# An Antibody Fv Against a DUF6894 Domain

The binder covered a mixed surface on the target, a DUF6894 domain-containing protein from Hyphomicrobiales: a largely acidic helix, hydrophobic side chains on the neighboring strands, and a polar loop. The structures and outcomes described here were all computed, not measured.

Target sequence: MKRYYFDLYNGDGLVSDENGQLFESPEQARAEAIRILHDIARDEMPDRDLVKITLKMRDTGGTQVLEASLTLNAAWTA

Starting Fv: VH: QVQLQESGAEVMKPGASVKISCKATGYTFTDYYMEWMKQRPGGGLEYIGEIDPEDGSTYYNEKFKGKATFTADTSSNTAYMQLSSLTSEDSAVYYCARRSYTIKYWGQGTTLTVSS VL: DIELTQSPATLSVTPGDSVSLSCRASQSVTFGLHWYQQKSHEPPRLLIKYAKQSASGIPSRFSGSGSGTDFTLSINSVETEDFGMYFCGQRFGDTVTFGGGTKLEIK

In silico complex, binder last:
Amino acid sequence: MKRYYFDLYNGDGLVSDENGQLFESPEQARAEAIRILHDIARDEMPDRDLVKITLKMRDTGGTQVLEASLTLNAAWTA
Amino acid sequence: QVQLQESGAEVMKPGASVKISCKATGYTFTDYYMEWMKQRPGGGLEYIGEIDPEDGSTYYNEKFKGKATFTADTSSNTAYMQLSSLTSEDSAVYYCARRSYTIKYWGQGTTLTVSS
Amino acid sequence: DIELTQSPATLSVTPGDSVSLSCRASQSVTFGLHWYQQKSHEPPRLLIKYAKQSASGIPSRFSGSGSGTDFTLSINSVETEDFGMYFCGQRFGDTVTFGGGTKLEIK
């Protein structure tokens, strides 16, 4: 079991994870980060034409070990 | 915009079954799970579970396994929750909600009264 | 499962008062919790997301604070339209849990 911390940037500010979550493997932590990112995007996407959401995963030493981003940019071209 | 329209209030006898509908408009129905919540009089909300309308897969909170059954009809953009073997403990307001990290879009609620 | 304990159960105030509602989690939550308002015969309405961020269209008199296990919703200068129920809620994996609610009522 290892503890990983998730920090969220959603355009409204940084949301820091001060407590973290325990995972059996880094692969499980990555999968959860992707699921969280996908769910957060669902809060944002129907309301905006420009959305950038970044989730950063840190280990217990404070080192960023994963970054995942989802960007929506919709614009009329005609 | 996103709207979730639930079916109307129900008055049922103990032992019966009821099916509550939740019609979705304003978004692509199969892109989002649908979640269901129970709220008893005096207040607390309980999570019942969710359905993926795309493939019909479900998750149920352990407390509601055998009580609630979810289905979805992609031709009508409608999710359903069936509650079986009704008792007075099932009297509550039931909400559908579109899954996201927060729960932003809710149906208006369906009041179920189970009277002896 | 993470349990959310809200306090007080009822808060009686006069319009213009400022109030704080508490929600305590049985264990830490990753992005904090969310606050919902519910008026009679209406579904819950999202007020505050991720402990501190205002949802779209929410008046600035509502604010959230806290981290870890202890969270607070503050209402600065309560208005008559603010009376009703307030819930905290959170998602962890496939599990969603809510607090028992705080009723904000006119004194």

Numbering is sequential along each chain. Binder residues are marked heavy or light, and unmarked residues belong to the target. Each variant was built on and compared with the template, the best design up to that point.

## CDR-L1 and the target strands

The variant light F31→Y + light G93→R was predicted to bind about as strongly as the template, which was retained. In CDR-L1, the phenylalanine had reached from strand residues F6, L8 and L55 to V15 in the loop and I36 and I40 on the helix. The more polar tyrosine kept only F6, L8 and V15. In CDR-L3, arginine lay against F23 and E32 and hydrogen-bonded to the L22 backbone, where glycine had made little contact. Gains and losses may have cancelled.

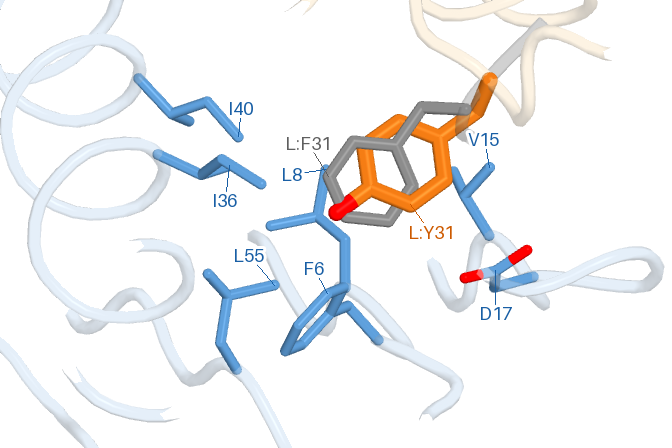
Light F31→Y is shown near F6, L8, V15 and I40, with the old side chain in gray, the new one in orange and target residues in blue. In every panel, a dashed line is a polar contact in that particular model; a bond that most other predictions lack is treated as absent in the text.

Light V29→S + light F31→I was a predicted gain for binding and became the template. Valine had made no steady contact, whereas serine brushed F6, D17 and the stretch from N19 to Q21. Isoleucine rested only on F6 and V15, and light K49 lost its salt bridge to D12. These contacts did not explain the improvement, and neither mutation was tested alone.

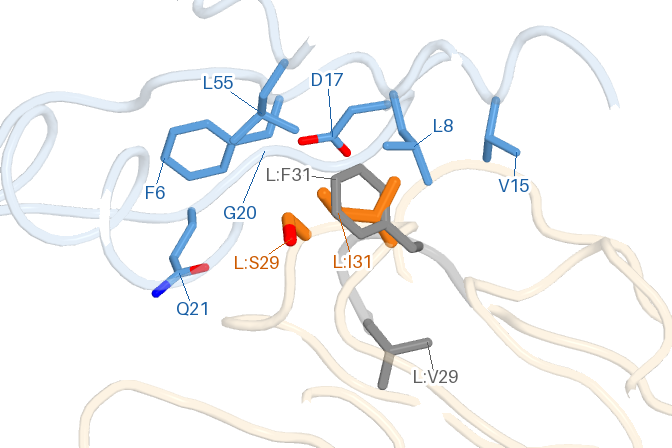
Light V29→S + light F31→I is shown with F6, V15, D17 and Q21.

Carrying light S29→P, the binder was expected to be weaker than the template. Of the serine's glancing contacts, proline kept only Q21, although light T30 gained contact with F6 and light I31 with L8. Proline restricts the backbone and lacks an amide hydrogen, so it may have altered the shape of the loop.

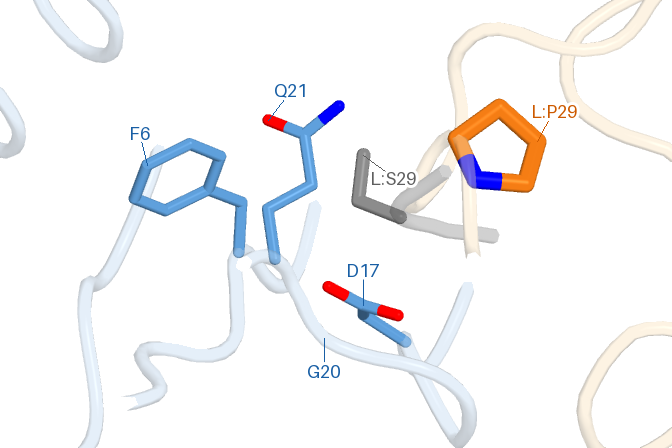
Light S29→P is shown with F6, D17, G20 and Q21.

## CDR-H3 and the target helix

For heavy Y101→R + light I31→V, the computed verdict was a large loss. The tyrosine in CDR-H3 had lain across I36, D39 and I40, with its backbone hydrogen-bonded to D43, while the isoleucine had covered F6 and V15. The variant could not be placed reliably on the target, so its contacts were unknown.

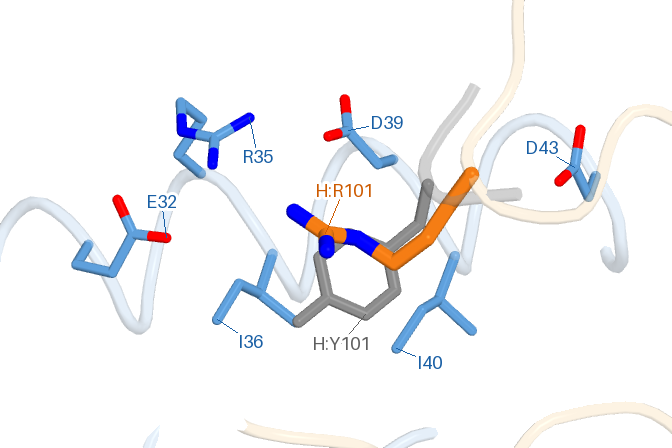
Heavy Y101→R, one of the paired mutations, is shown with I36, D39, I40 and D43.

Modelled alone, heavy Y101→R appeared to impair binding severely. Arginine preserved the tyrosine's contacts and added salt bridges to E32 and D39. However, it brought positive charge close to R35, and heavy T102 lost its backbone hydrogen bond to D43. A flexible, charged side chain was probably a poor substitute for an aromatic ring over two isoleucines.

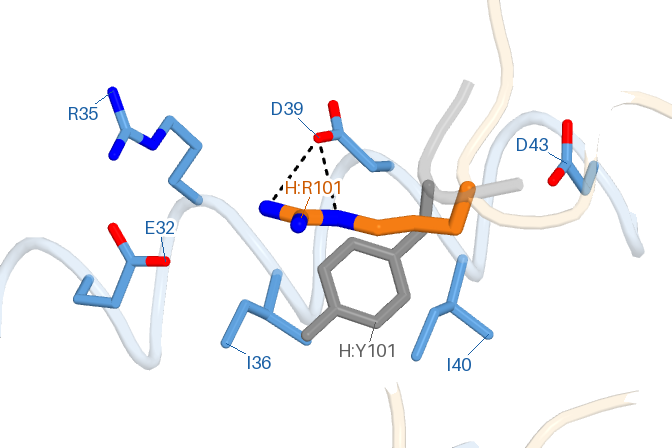
Heavy Y101→R is shown with E32, R35, I36, D39 and I40.

Heavy Y101→D + light F92→R was predicted to make a far looser binder. Aspartate gained a backbone hydrogen bond with D39 but lost I36 and placed negative charge beside D39 and D43, where repulsion was plausible. In CDR-L3, arginine kept the phenylalanine's contact with Q21 and added a hydrogen bond to it. The two effects could not be separated.

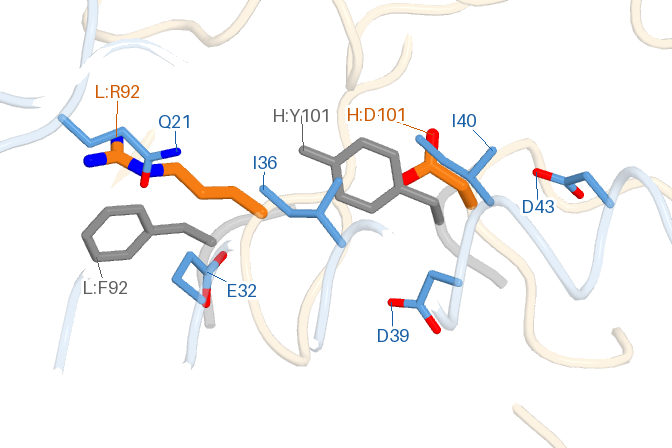
Heavy Y101→D + light F92→R is shown with Q21, I36, D39 and D43.

## CDR-L3 and the surrounding loops

The variant light S28→N + light G93→Y was predicted to bind more strongly and became the template. Asparagine in CDR-L1 made the same backbone hydrogen bond to N19 as serine. Tyrosine exchanged the glycine's backbone hydrogen bonds to E32 and R35 for side-chain packing against F23 and E32. Covering the exposed F23 ring offered a reasonable explanation, though the pairing left the credit unassigned.

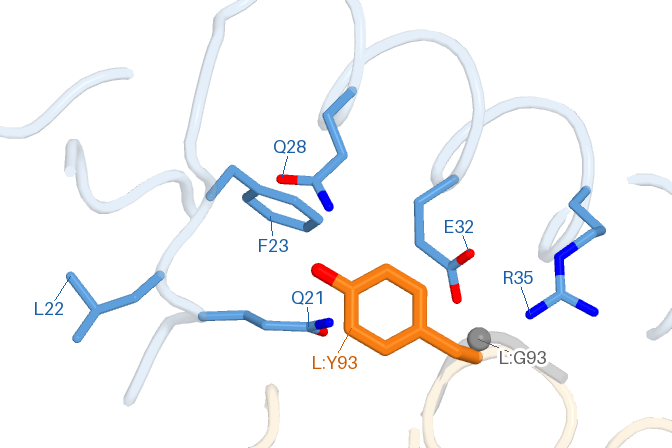
Light G93→Y is shown with F23, Q28, E32 and R35.

Heavy Y32→T + light F92→R amounted to a predicted loss for binding. Threonine in CDR-H1 retained the tyrosine's contact with R42 and added a hydrogen bond, while arginine, like phenylalanine, lay against Q21. Elsewhere, backbone hydrogen bonds disappeared between heavy D31 and R42, light N28 and N19, and light T30 and D17. Removing both rings may have unsettled the neighboring loops.

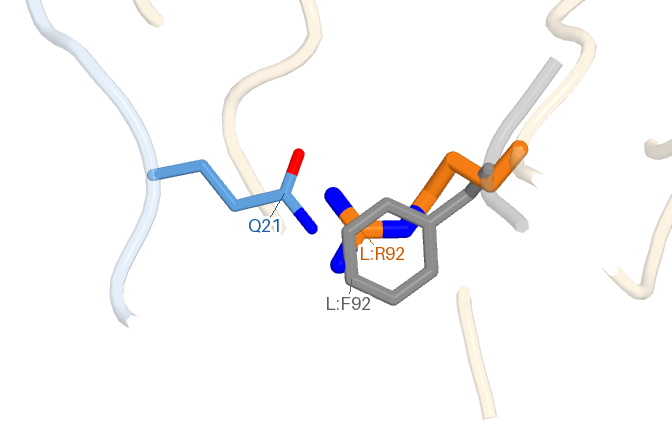
Light F92→R is shown beside Q21.

With heavy Y101→V + light T30→N, the binder was expected to be much weaker. Valine touched D39 and I40 but lost I36 and the backbone bond to D43. The threonine in CDR-L1 had gripped D17 through both backbone and side chain and hydrogen-bonded to the E18 backbone, whereas asparagine bonded only to the S16 backbone. The binder shifted on the target, and light Y50 left I40 and E44, suggesting that one or both original residues had helped fix its orientation.

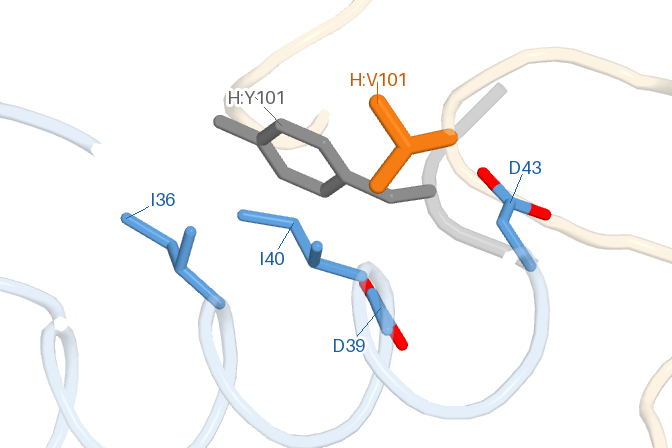
Heavy Y101→V is shown with I36, D39, I40 and D43.

## The CDR-H3 flanks and the light-chain contacts

For heavy S100→G, the computed verdict was a gain, and it became the template. Serine had hydrogen-bonded to D43, which glycine merely grazed, so the contacts alone did not account for the result. Glycine's backbone freedom may have let the adjacent heavy Y101 and heavy T102 settle better against the helix.

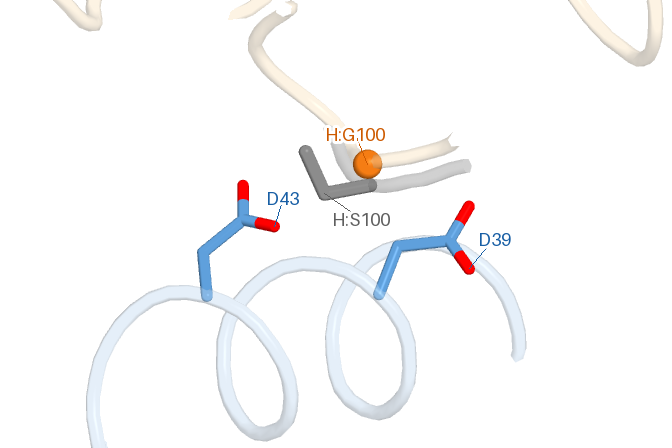
Heavy S100→G is shown with D39 and D43.

In the model, heavy T102→K + light Y93→D appeared to impair binding. Lysine kept the backbone bond to D43 and replaced the threonine's side-chain hydrogen bond with salt bridges to D43 and E44. Aspartate gave up the tyrosine's packing against F23 and E32 and scarcely reached R35. Uncovering F23 and putting an acid near E32 may have outweighed the new charge pairs.

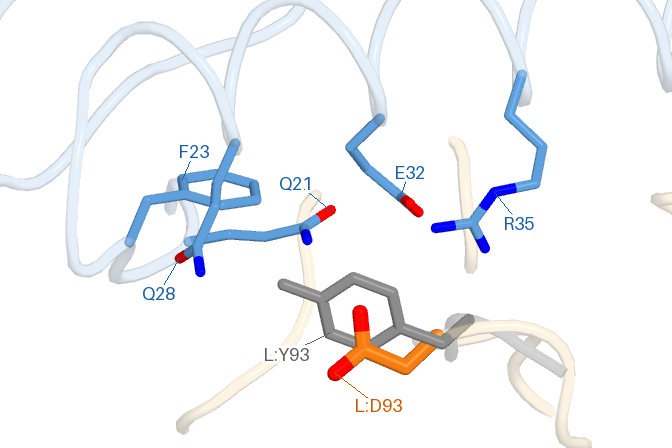
Light Y93→D is shown with F23, E32 and R35.

Light T30→S + light Y93→N likely made a looser binder, according to the prediction. Serine kept both hydrogen bonds to D17 but lost the threonine's packing there and its bond to the E18 backbone. Asparagine made a backbone hydrogen bond to E32 and left F23 uncovered. Both mutations removed nonpolar surface, and either could have been responsible.

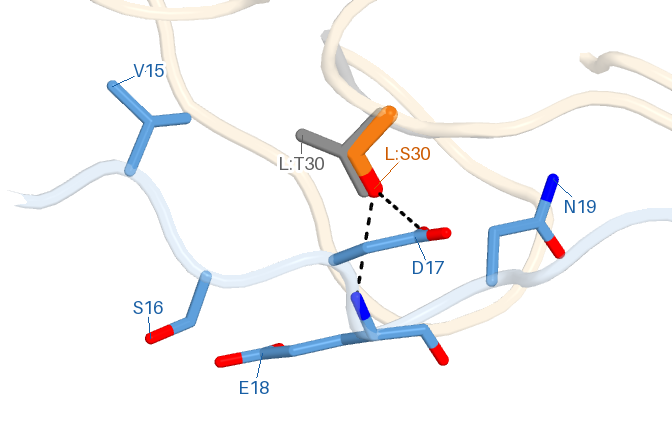
Light T30→S is shown with S16, D17, E18 and N19.

The heavy Y101→S variant was predicted to bind far less strongly than the template. Serine kept D39, I40 and the backbone bond to D43, and added another hydrogen bond to D43, but it did not reach I36. Together with the arginine result, this suggested that extra polar bonds could not replace a broad, uncharged ring on this helix.

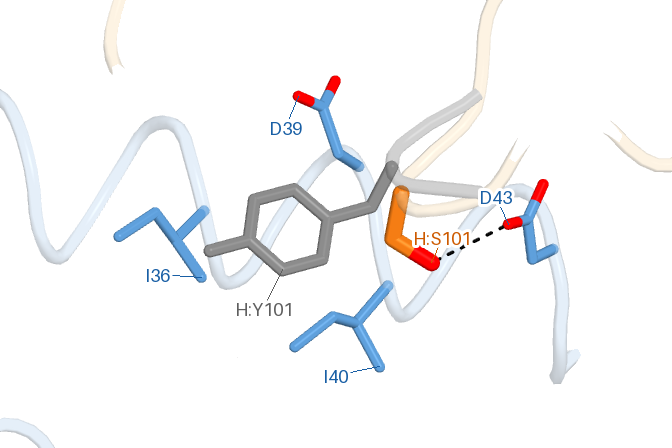
Heavy Y101→S is shown with I36, D39, I40 and D43.

## CDR-H2 and CDR-L2

Heavy S57→D made essentially no difference to predicted binding, and the template was retained. Neither serine nor aspartate at this CDR-H2 position made steady contact with the target, so the added charge presumably had little to act on.

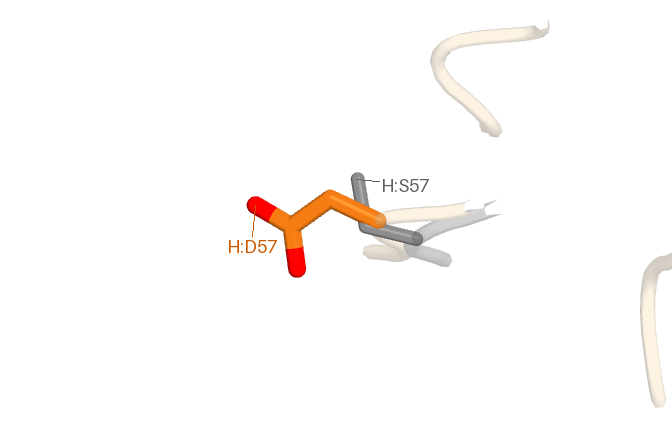
Heavy S57→D is shown with no target residue close enough to be drawn.

Carrying light Y50→E, the binder was expected to be weaker. The tyrosine in CDR-L2 had spanned L8, I40 and E44 and hydrogen-bonded to E44. Glutamate retained only L8, probably because it covered hydrophobic surface poorly and shared the charge of E44.

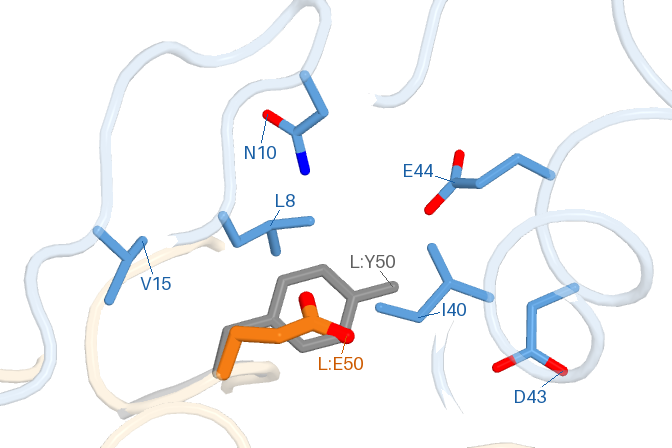
Light Y50→E is shown with L8, I40 and E44.

## What the target wants from a binder

The best design carried heavy S100→G and light S28→N + V29→S + F31→I + G93→Y. It was predicted to bind far better than the starting Fv, although its modelled interface was only moderately certain.

Final Fv: VH: QVQLQESGAEVMKPGASVKISCKATGYTFTDYYMEWMKQRPGGGLEYIGEIDPEDGSTYYNEKFKGKATFTADTSSNTAYMQLSSLTSEDSAVYYCARRGYTIKYWGQGTTLTVSS VL: DIELTQSPATLSVTPGDSVSLSCRASQNSTIGLHWYQQKSHEPPRLLIKYAKQSASGIPSRFSGSGSGTDFTLSINSVETEDFGMYFCGQRFYDTVTFGGGTKLEIK

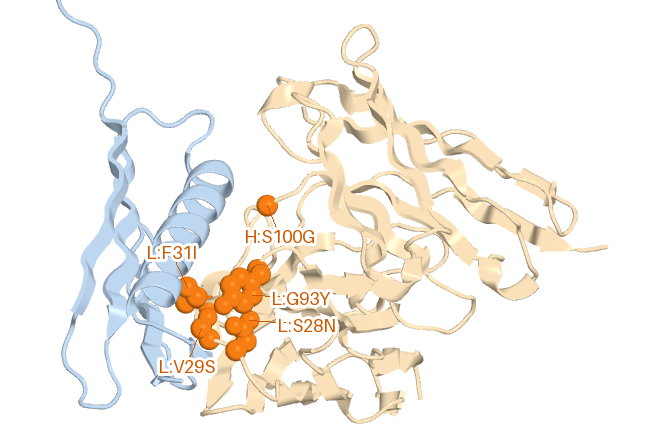
The final complex is shown with the target in pale blue, the binder in pale orange and the side chains that differ from the start as orange spheres.

The predictions favored tyrosines over the target's hydrophobic patches. The clearest case was heavy Y101 across I36, D39 and I40, followed by light Y50 between L8, I40 and E44. Paired mutations gave less direct support for light Y93 against F23, a compact hydrophobic light I31 on F6 and V15, and light T30 holding the loop at D17 and E18. Small residues suited two adjoining sites: glycine at heavy 100 and serine, rather than proline, at light 29.

Polar contacts completed the modelled interface, including heavy T102 with D43 and the untested salt bridges of heavy R99 with D39, light K49 with E44, light K52 with E18 and light D94 with R35. The predictions disfavored replacing the tyrosines with small or charged residues, even when new hydrogen bonds or salt bridges formed, and placing acids beside the helix's own carboxylates.